# Fitting a nanobody to a Haemophilus DUF551 protein

This site on a DUF551 domain-containing protein from Haemophilus mixes nonpolar side chains with charged groups and exposed backbone. A binder has to cover the greasy surface while making up for any water it strips from the polar groups. Here the binder is a nanobody of 120 residues.

Target sequence: MTAPSLAYQDAMNGIAILYDALSNAENELDKLKNAWIKCSNKAPKVGQKIIFLNDESGDVDVGIVKRIEIEPNHHDVFALTFKYAVVTNKGGEYIGIATHWQPLPAPPNDE

Starting nanobody: QLQLQESGPGLVKPSETLSLTCTVSGGSIDSDDYVWGWIRQPPGKGLEWIGHIYGPENTYYNPSLENRVTISVDTSKNQFSLKLSSVTAADTAVYYCARIALDPSEEPHRGQGTLVTVSS

In silico complex, binder last:
């Protein structure tokens, strides 16, 4: 049995590092493409226009955050527990409840 | 440096209105990144959340107190306030104001607290 050369071992280590880096980059890209934000992790701001999963319709909708349902944390009254956002259209009419949301994408470049 | 300072009468008679003001320095109360709250601790008891405000129109109050409590903001003075009506001895407590970030990774800030005693 012949022991691998140092150059071969270095090459195999380099390949493993590159595979790990590629896998990490692919995972990070998937997170960016599927960037739903739970209100419980990070609430949108009142007045913000958002893309949201509308619990009323079951659809993905766009609207303006009217109010955020927040209560104190049961274990720390100086902390917040976020539940959902109440969302309206531009005229202030209620259109739904958001538990998940995304910011609006930037406008496309004209090409 | 951000500071929160509670102010108001330390003694309130039963049936009257408890009124406290929190003065914010080193930061702006007119910010959409923060929620502003009131918490109290009765002597020998745990902390009790009273309510909070996010912008002038978004208030949420503890259901046990909501018929007696009002929280409001005065952006021109960089202050927010608590009014608790029809007080009794059960409302004797140390009252704290607080700034709590919408970003949960950011630590909340609170005042030193002010004792309010309800007594004849």

All structures and binding outcomes below are computed, and none has been tested by experiment. Numbering is sequential along each chain and follows no antibody scheme.

At the start, the nanobody's CDR1 loop meets target Lys45, CDR2 lies along the strand around target Ile68, CDR3 reaches target Phe78, Leu80 and Phe82, and the framework covers target Val77 and Phe78. Every mutation is in the nanobody. Each mutant is built from and compared with the reference, meaning the best design so far.

## The three loops of the starting interface

Problem. Classify the predicted effect of p.Asn58Gln on affinity: enhancing, neutral or detrimental?

Solution. Neutral, by prediction. This CDR2 residue rests against target Arg67 as either amide, and nanobody Ile100 picks up a contact with target Ala79. The extra methylene brings no evident advantage, so the reference stays.

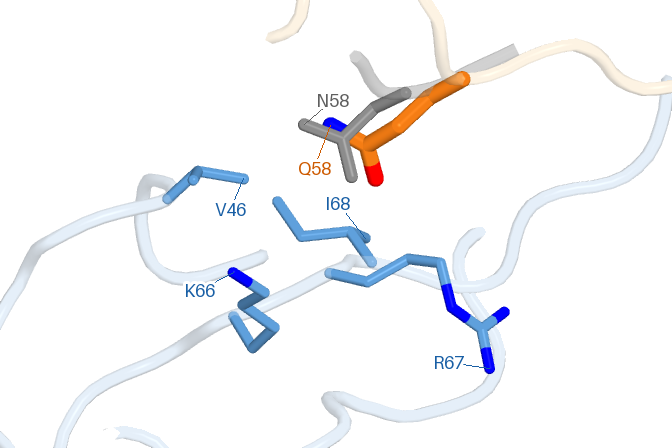
The p.Asn58Gln site, with the old side chain in gray, the new one in orange, and target Val46, Lys66, Arg67 and Ile68 in blue. The close-ups each come from a single predicted structure, whose polar contacts are dashed; the text counts only contacts that most of the models share.

Problem. True or false: relative to the reference, p.Asp32Ser is expected to favor binding.

Solution. False; predicted binding is about the same. Serine in CDR1 still touches target Lys45 but cannot form aspartate's salt bridge. Nanobody Asp33 also pairs with that lysine, which may make the loss affordable.

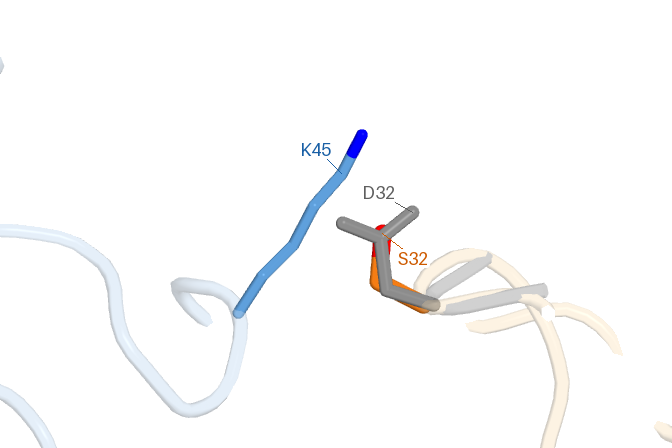
The p.Asp32Ser site beside target Lys45.

Problem. Is the p.Ile100Leu mutant predicted to hold onto the target as well as before?

Solution. Yes, about as well in the model. Both isomers lie against target Phe78 and Leu80 from CDR3. Nanobody His52 gains contact with target Leu80, and nanobody Tyr60 with target Ile68, without a net benefit.

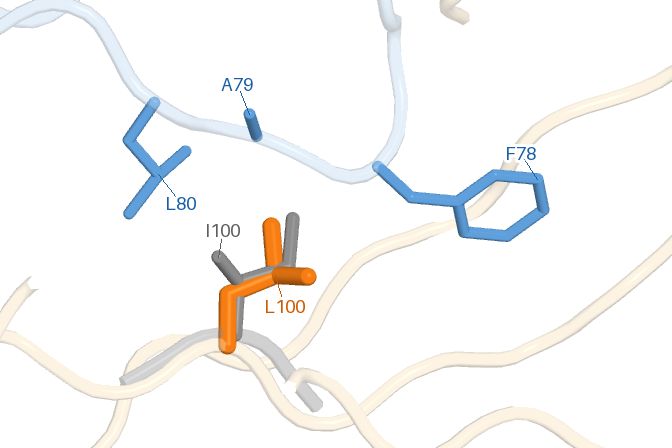
The p.Ile100Leu site with target Phe78, Ala79 and Leu80.

Problem. Predict the outcome of p.Tyr60Lys on complex formation.

Solution. It is predicted to leave complex formation essentially unaffected. The CDR2 tyrosine leans on target Ile70 and Glu71, whereas lysine forms a salt bridge with target Glu69. The charge pair plausibly offsets the lost ring contacts. Tyrosine is retained.

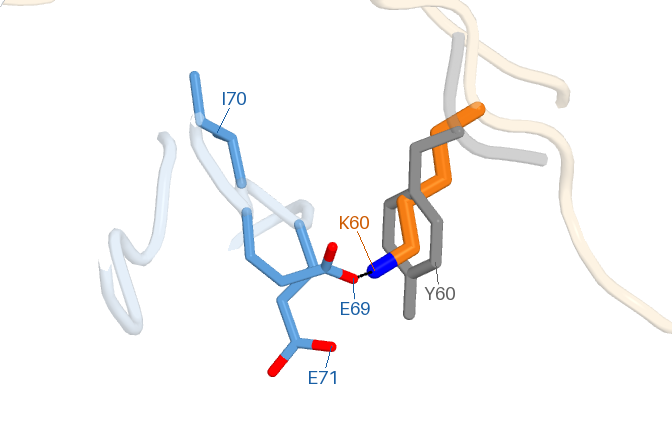
The p.Tyr60Lys site with target Glu69, Ile70 and Glu71.

Problem. Report the expected binding outcome of p.Leu102Lys.

Solution. Likely severely impaired relative to the reference. Leucine in CDR3 sits against target Phe82. The mutant cannot be placed reliably on the target, so its contacts are unknown, but burying a charge beside that ring would probably be costly.

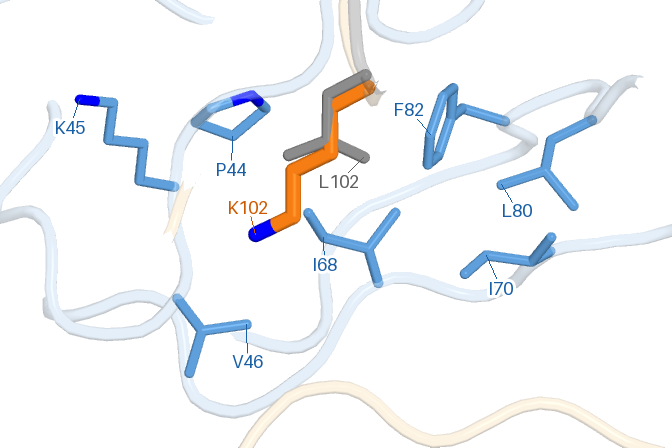
The p.Leu102Lys site with target Lys45, Ile68, Leu80 and Phe82.

Problem. Is the modeled effect of p.Tyr54Phe on affinity enhancing, neutral or detrimental?

Solution. Detrimental in the model. This CDR2 tyrosine contacts target Val46 and Ile68. Phenylalanine lacks only the hydroxyl, which suggests that the group matters, but the mutant's position on the target is too uncertain to show why.

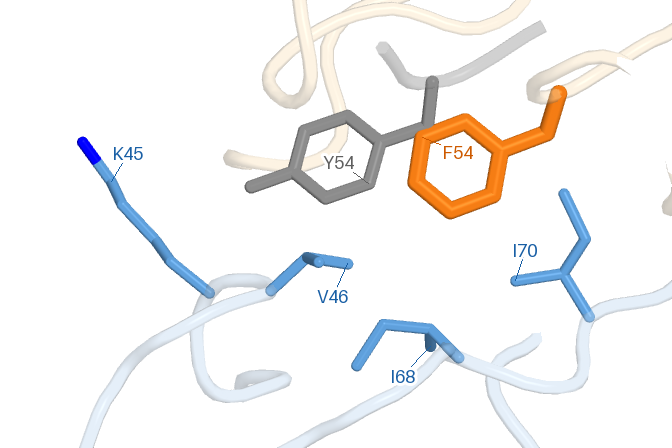
The p.Tyr54Phe site with target Lys45, Val46, Ile68 and Ile70.

## CDR3 and the neighboring loops

Problem. True or false: p.Pro108Ala is predicted to favor binding over the reference.

Solution. True; predicted binding improves, and this mutant becomes the reference. Alanine keeps proline's contact with target Phe78. Nanobody His52 now reaches target Pro72 and nanobody Ile100 reaches target Ala79, while nanobody Asp32 loses its packing against target Lys45. Proline's ring restricts the backbone, so removing it may let CDR3 settle more comfortably.

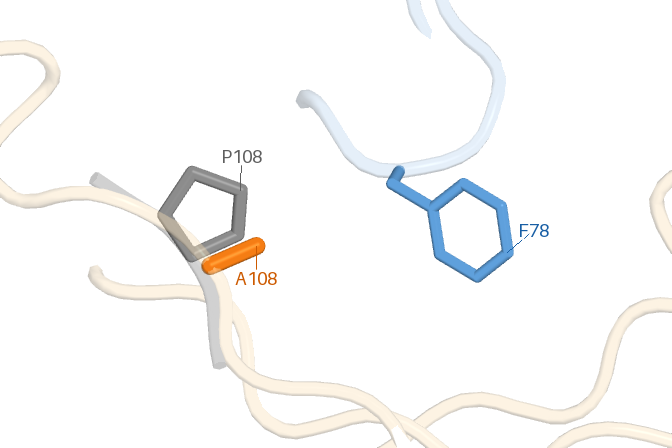
The p.Pro108Ala site beside target Phe78.

Problem. In the model, does the p.Leu102Ile mutant still hold onto the target as well as before?

Solution. No, it is predicted to hold on less well. Isoleucine still meets target Phe82. Nanobody Asp32 regains its packing against target Lys45, but nanobody His52 loses target Pro72. The isomers are equal in size and similarly greasy, so branching next to the backbone probably fits this spot less well.

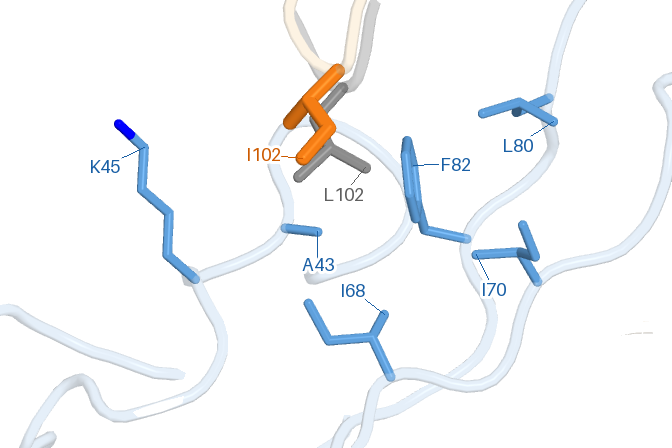
The p.Leu102Ile site with target Ala43, Ile68, Leu80 and Phe82.

Problem. Predict how p.Asp33Glu affects complex formation.

Solution. Complex formation is predicted to be about the same. The longer acid preserves the CDR1 salt bridge to target Lys45, whose flexible side chain can presumably accommodate either length. Nanobody Tyr54 gains a hydrogen bond to the backbone of target Val46, with no clear payoff.

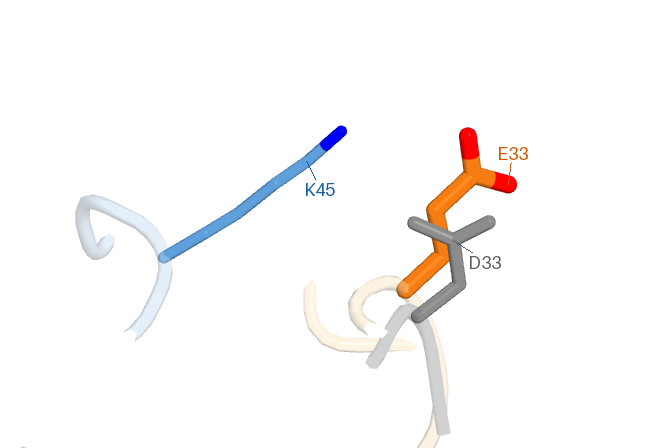
The p.Asp33Glu site beside target Lys45.

Problem. Report the expected binding outcome of p.Leu102Asn.

Solution. Likely far weaker than the reference. Asparagine touches target Ala43 and hydrogen bonds to its backbone, but leucine's contact with target Phe82 disappears, and nanobody Ile100 loses target Ala79. A polar bond seems a poor substitute for nonpolar packing here.

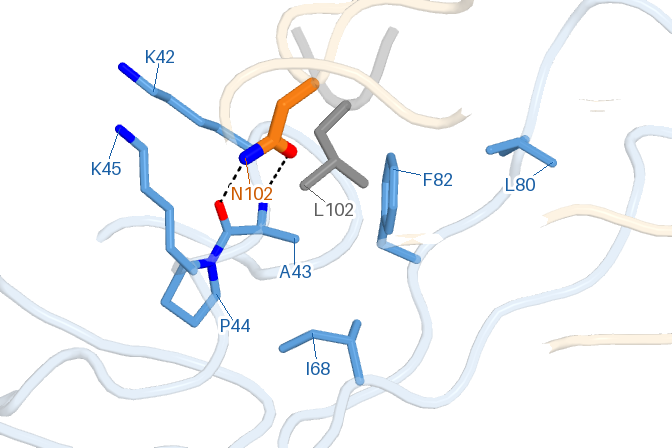
The p.Leu102Asn site with target Ala43, Lys45, Ile68 and Phe82.

Problem. Classify the predicted effect of p.Tyr60Phe on affinity: enhancing, neutral or detrimental?

Solution. Detrimental, by prediction. In the current reference, tyrosine contacts target Ile70 and hydrogen bonds to the backbone of target Ile68. Phenylalanine touches both isoleucines but loses the bond. Together with the tolerated lysine, this suggests that the position benefits from a polar link to the strand.

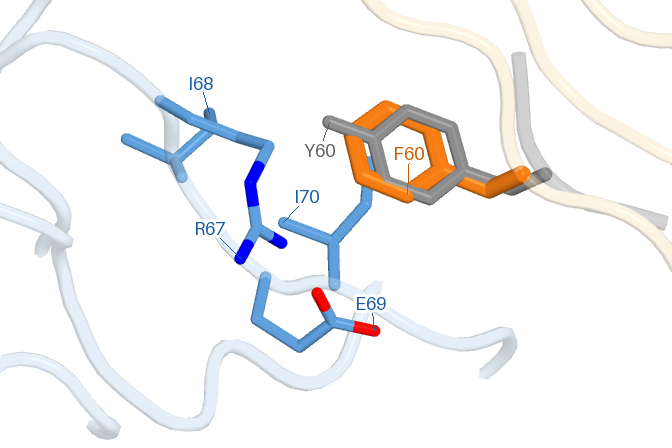
The p.Tyr60Phe site with target Arg67, Ile68, Glu69 and Ile70.

Problem. True or false: relative to the reference, p.Pro104Ala is expected to favor binding.

Solution. True; modeled binding improves, and the new reference carries p.Pro104Ala + p.Pro108Ala. Proline only grazes target Asn41, whereas alanine rests against it and forms a backbone-to-backbone hydrogen bond. Nanobody Leu102 gains the same kinds of contact with target Ala43, and nanobody Asp32 again lies against target Lys45. Nanobody Ile100 and Ala108 lose target Ala79 and Phe78, respectively. Unlike proline, alanine has a backbone NH to donate, and this, with its greater freedom, may help CDR3 pair with the target loop.

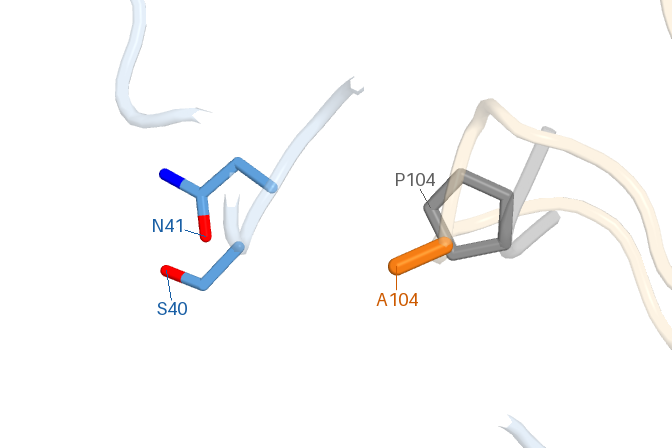
The p.Pro104Ala site with target Ser40 and Asn41.

## The polar contacts of CDR1 and CDR2

Problem. Is the p.Asp32Gly mutant expected to hold onto the target as well as before?

Solution. Yes, about as well by prediction. Glycine gives up the salt bridge and only brushes target Lys45. As with serine, the result suggests that this acid is dispensable while nanobody Asp33 remains. The reference keeps its aspartate.

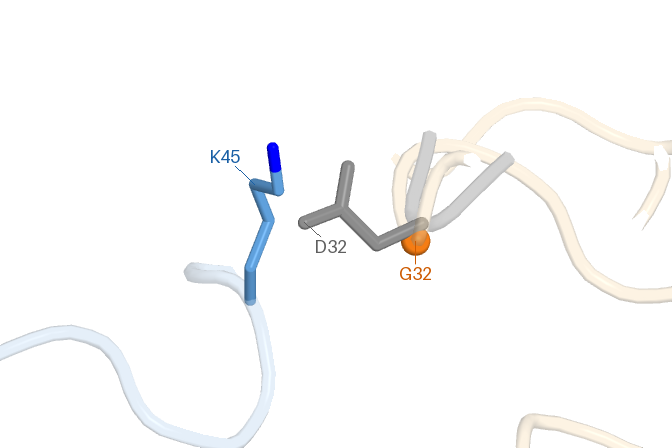
The p.Asp32Gly site beside target Lys45.

Problem. Predict the outcome of p.Asn58Ser on complex formation.

Solution. Complex formation is predicted to be disfavored. Asparagine now skims target Val46, Lys66 and Arg67, while serine makes no lasting contact. Nanobody Ile100 and Ala108 recover target Ala79 and Phe78, respectively. Serine may be too short, although such faint lost contacts explain little.

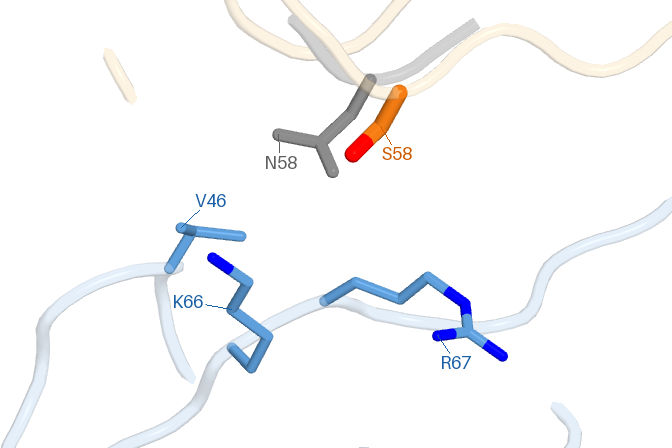
The p.Asn58Ser site with target Val46, Lys66 and Arg67.

Problem. Report the expected binding outcome of p.Asn58Gln, now made alongside p.Pro104Ala + p.Pro108Ala.

Solution. Likely impaired relative to the reference. Glutamine replaces asparagine's glancing contacts with packing against target Arg67 and a hydrogen bond to the backbone of target Lys66. These gains do not explain the decline. The same mutation is neutral in the starting design, so its effect appears to depend on the rest of the nanobody.

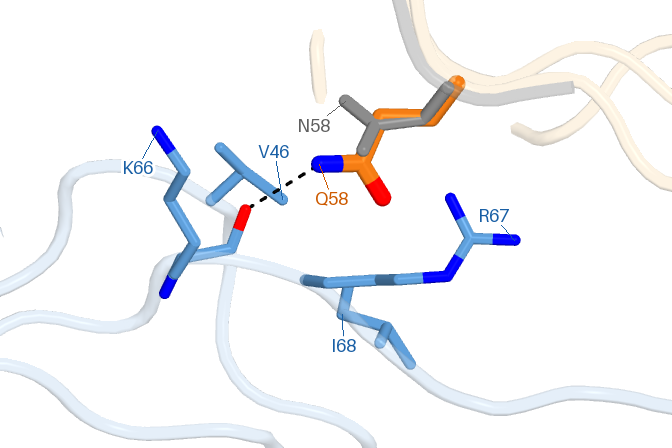
The p.Asn58Gln site with target Val46, Lys66, Arg67 and Ile68.

## The surface of the target strands

Problem. Is the computed effect of p.Leu102Met on affinity enhancing, neutral or detrimental?

Solution. Strongly detrimental in the model. Leucine now nestles among target Ala43, Lys45, Ile68 and Phe82. Methionine keeps the backbone bond to target Ala43 and still touches that residue and Phe82, but loses target Lys45 and Ile68. A new contact between nanobody Val35 and target Phe82 does not rescue it. A flexible, unbranched chain apparently fills this hollow less well than leucine's forked tip.

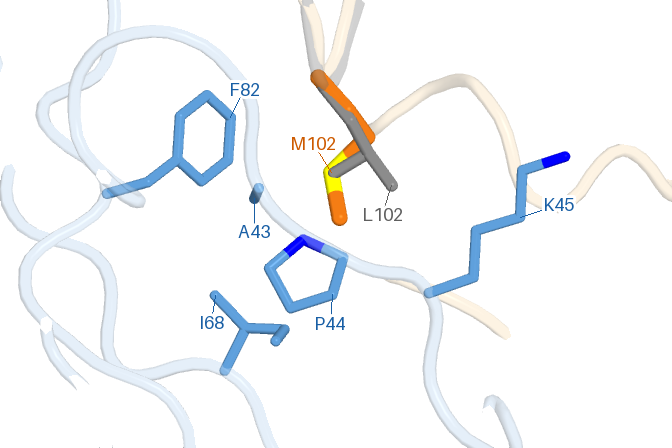
The p.Leu102Met site with target Ala43, Lys45, Ile68 and Phe82.

Problem. True or false: p.Tyr60Leu is predicted to favor binding over the reference.

Solution. False; it is predicted to disfavor binding. Tyrosine lies against target Arg67 and Ile70 and bonds to the backbone of target Ile68. Leucine touches only target Glu71. Like phenylalanine, it offers no polar link, which may explain why both fall short.

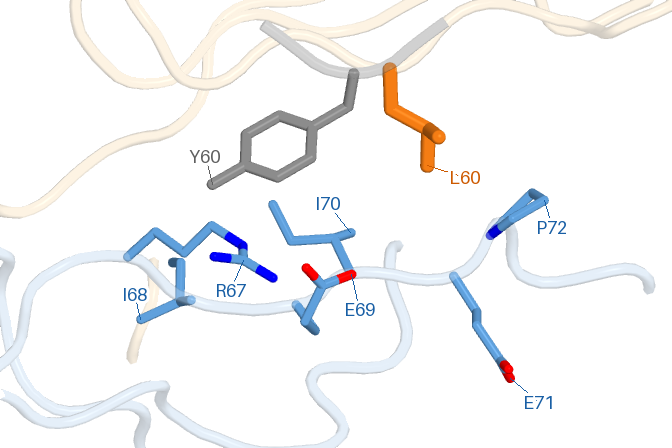
The p.Tyr60Leu site with target Arg67, Ile68, Ile70 and Glu71.

Problem. In the model, does the p.Ile100Val mutant still hold onto the target as well as before?

Solution. Yes, it is predicted to hold on even better, and it becomes the reference. Isoleucine contacts target Phe78 and Leu80, whereas valine contacts target Ala79, Leu80 and Phe82. Nanobody Val35 also gains target Phe82. Since the equally bulky leucine brings no benefit over isoleucine in the starting design, trimming a carbon may be what lets these surfaces fit more closely.

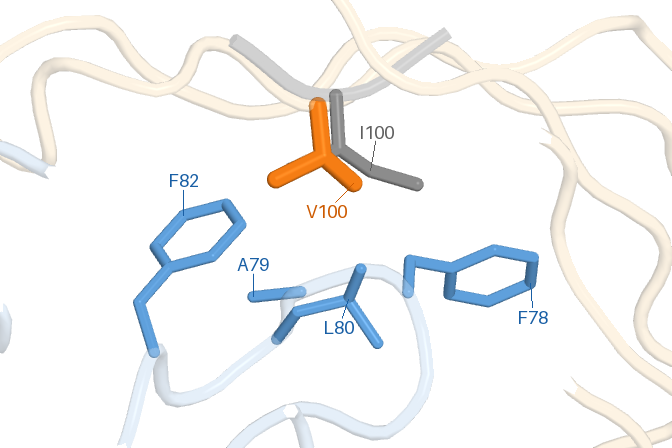
The p.Ile100Val site with target Phe78, Ala79, Leu80 and Phe82.

## The whole interface

The best design overall is p.Ile100Val + p.Pro104Ala + p.Pro108Ala. Its mutations all lie in CDR3, its interface is modeled with confidence, and its predicted binding is far better than that of the start.

Final nanobody: QLQLQESGPGLVKPSETLSLTCTVSGGSIDSDDYVWGWIRQPPGKGLEWIGHIYGPENTYYNPSLENRVTISVDTSKNQFSLKLSSVTAADTAVYYCARVALDASEEAHRGQGTLVTVSS

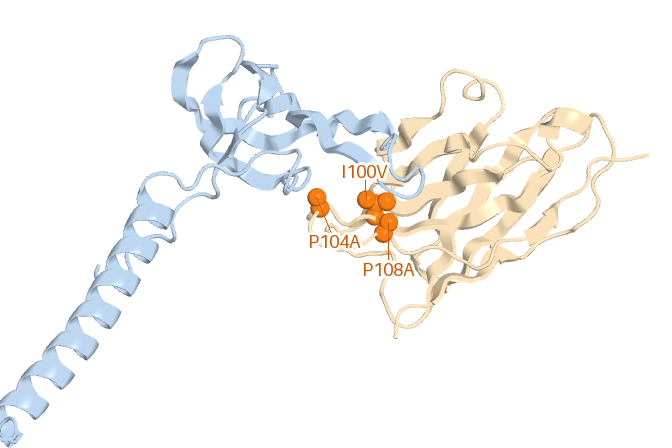
The final complex, with the target in pale blue, the nanobody in pale orange, and the side chains changed by p.Ile100Val + p.Pro104Ala + p.Pro108Ala as orange spheres.

The predictions favor a closely fitted nonpolar center. Nanobody position 102 is the most demanding of those tested: leucine suits the hollow by target Ile68 and Phe82, while charged, polar and differently shaped nonpolar replacements all fare worse. Valine is preferred at position 100, against target Leu80. Alanine is preferred to proline at positions 104 and 108, in a CDR3 whose backbone pairs with target Asn41 and Ala43. Framework Ile39, Leu47, Tyr96 and Arg110 surround target Phe78, though no mutant tests them.

Around that center, the predictions favor tyrosine at nanobody position 54, asparagine at 58, and a side chain at 60 that can make a polar link, such as tyrosine or, in the starting design, lysine. Near target Lys45 there is more freedom: nanobody position 33 accepts either acid, and position 32 can lose its charge. In the nanobody, the predictions argue against removing the hydroxyl at 54 or 60, resizing residue 58 once CDR3 carries both new alanines, and above all replacing Leu102.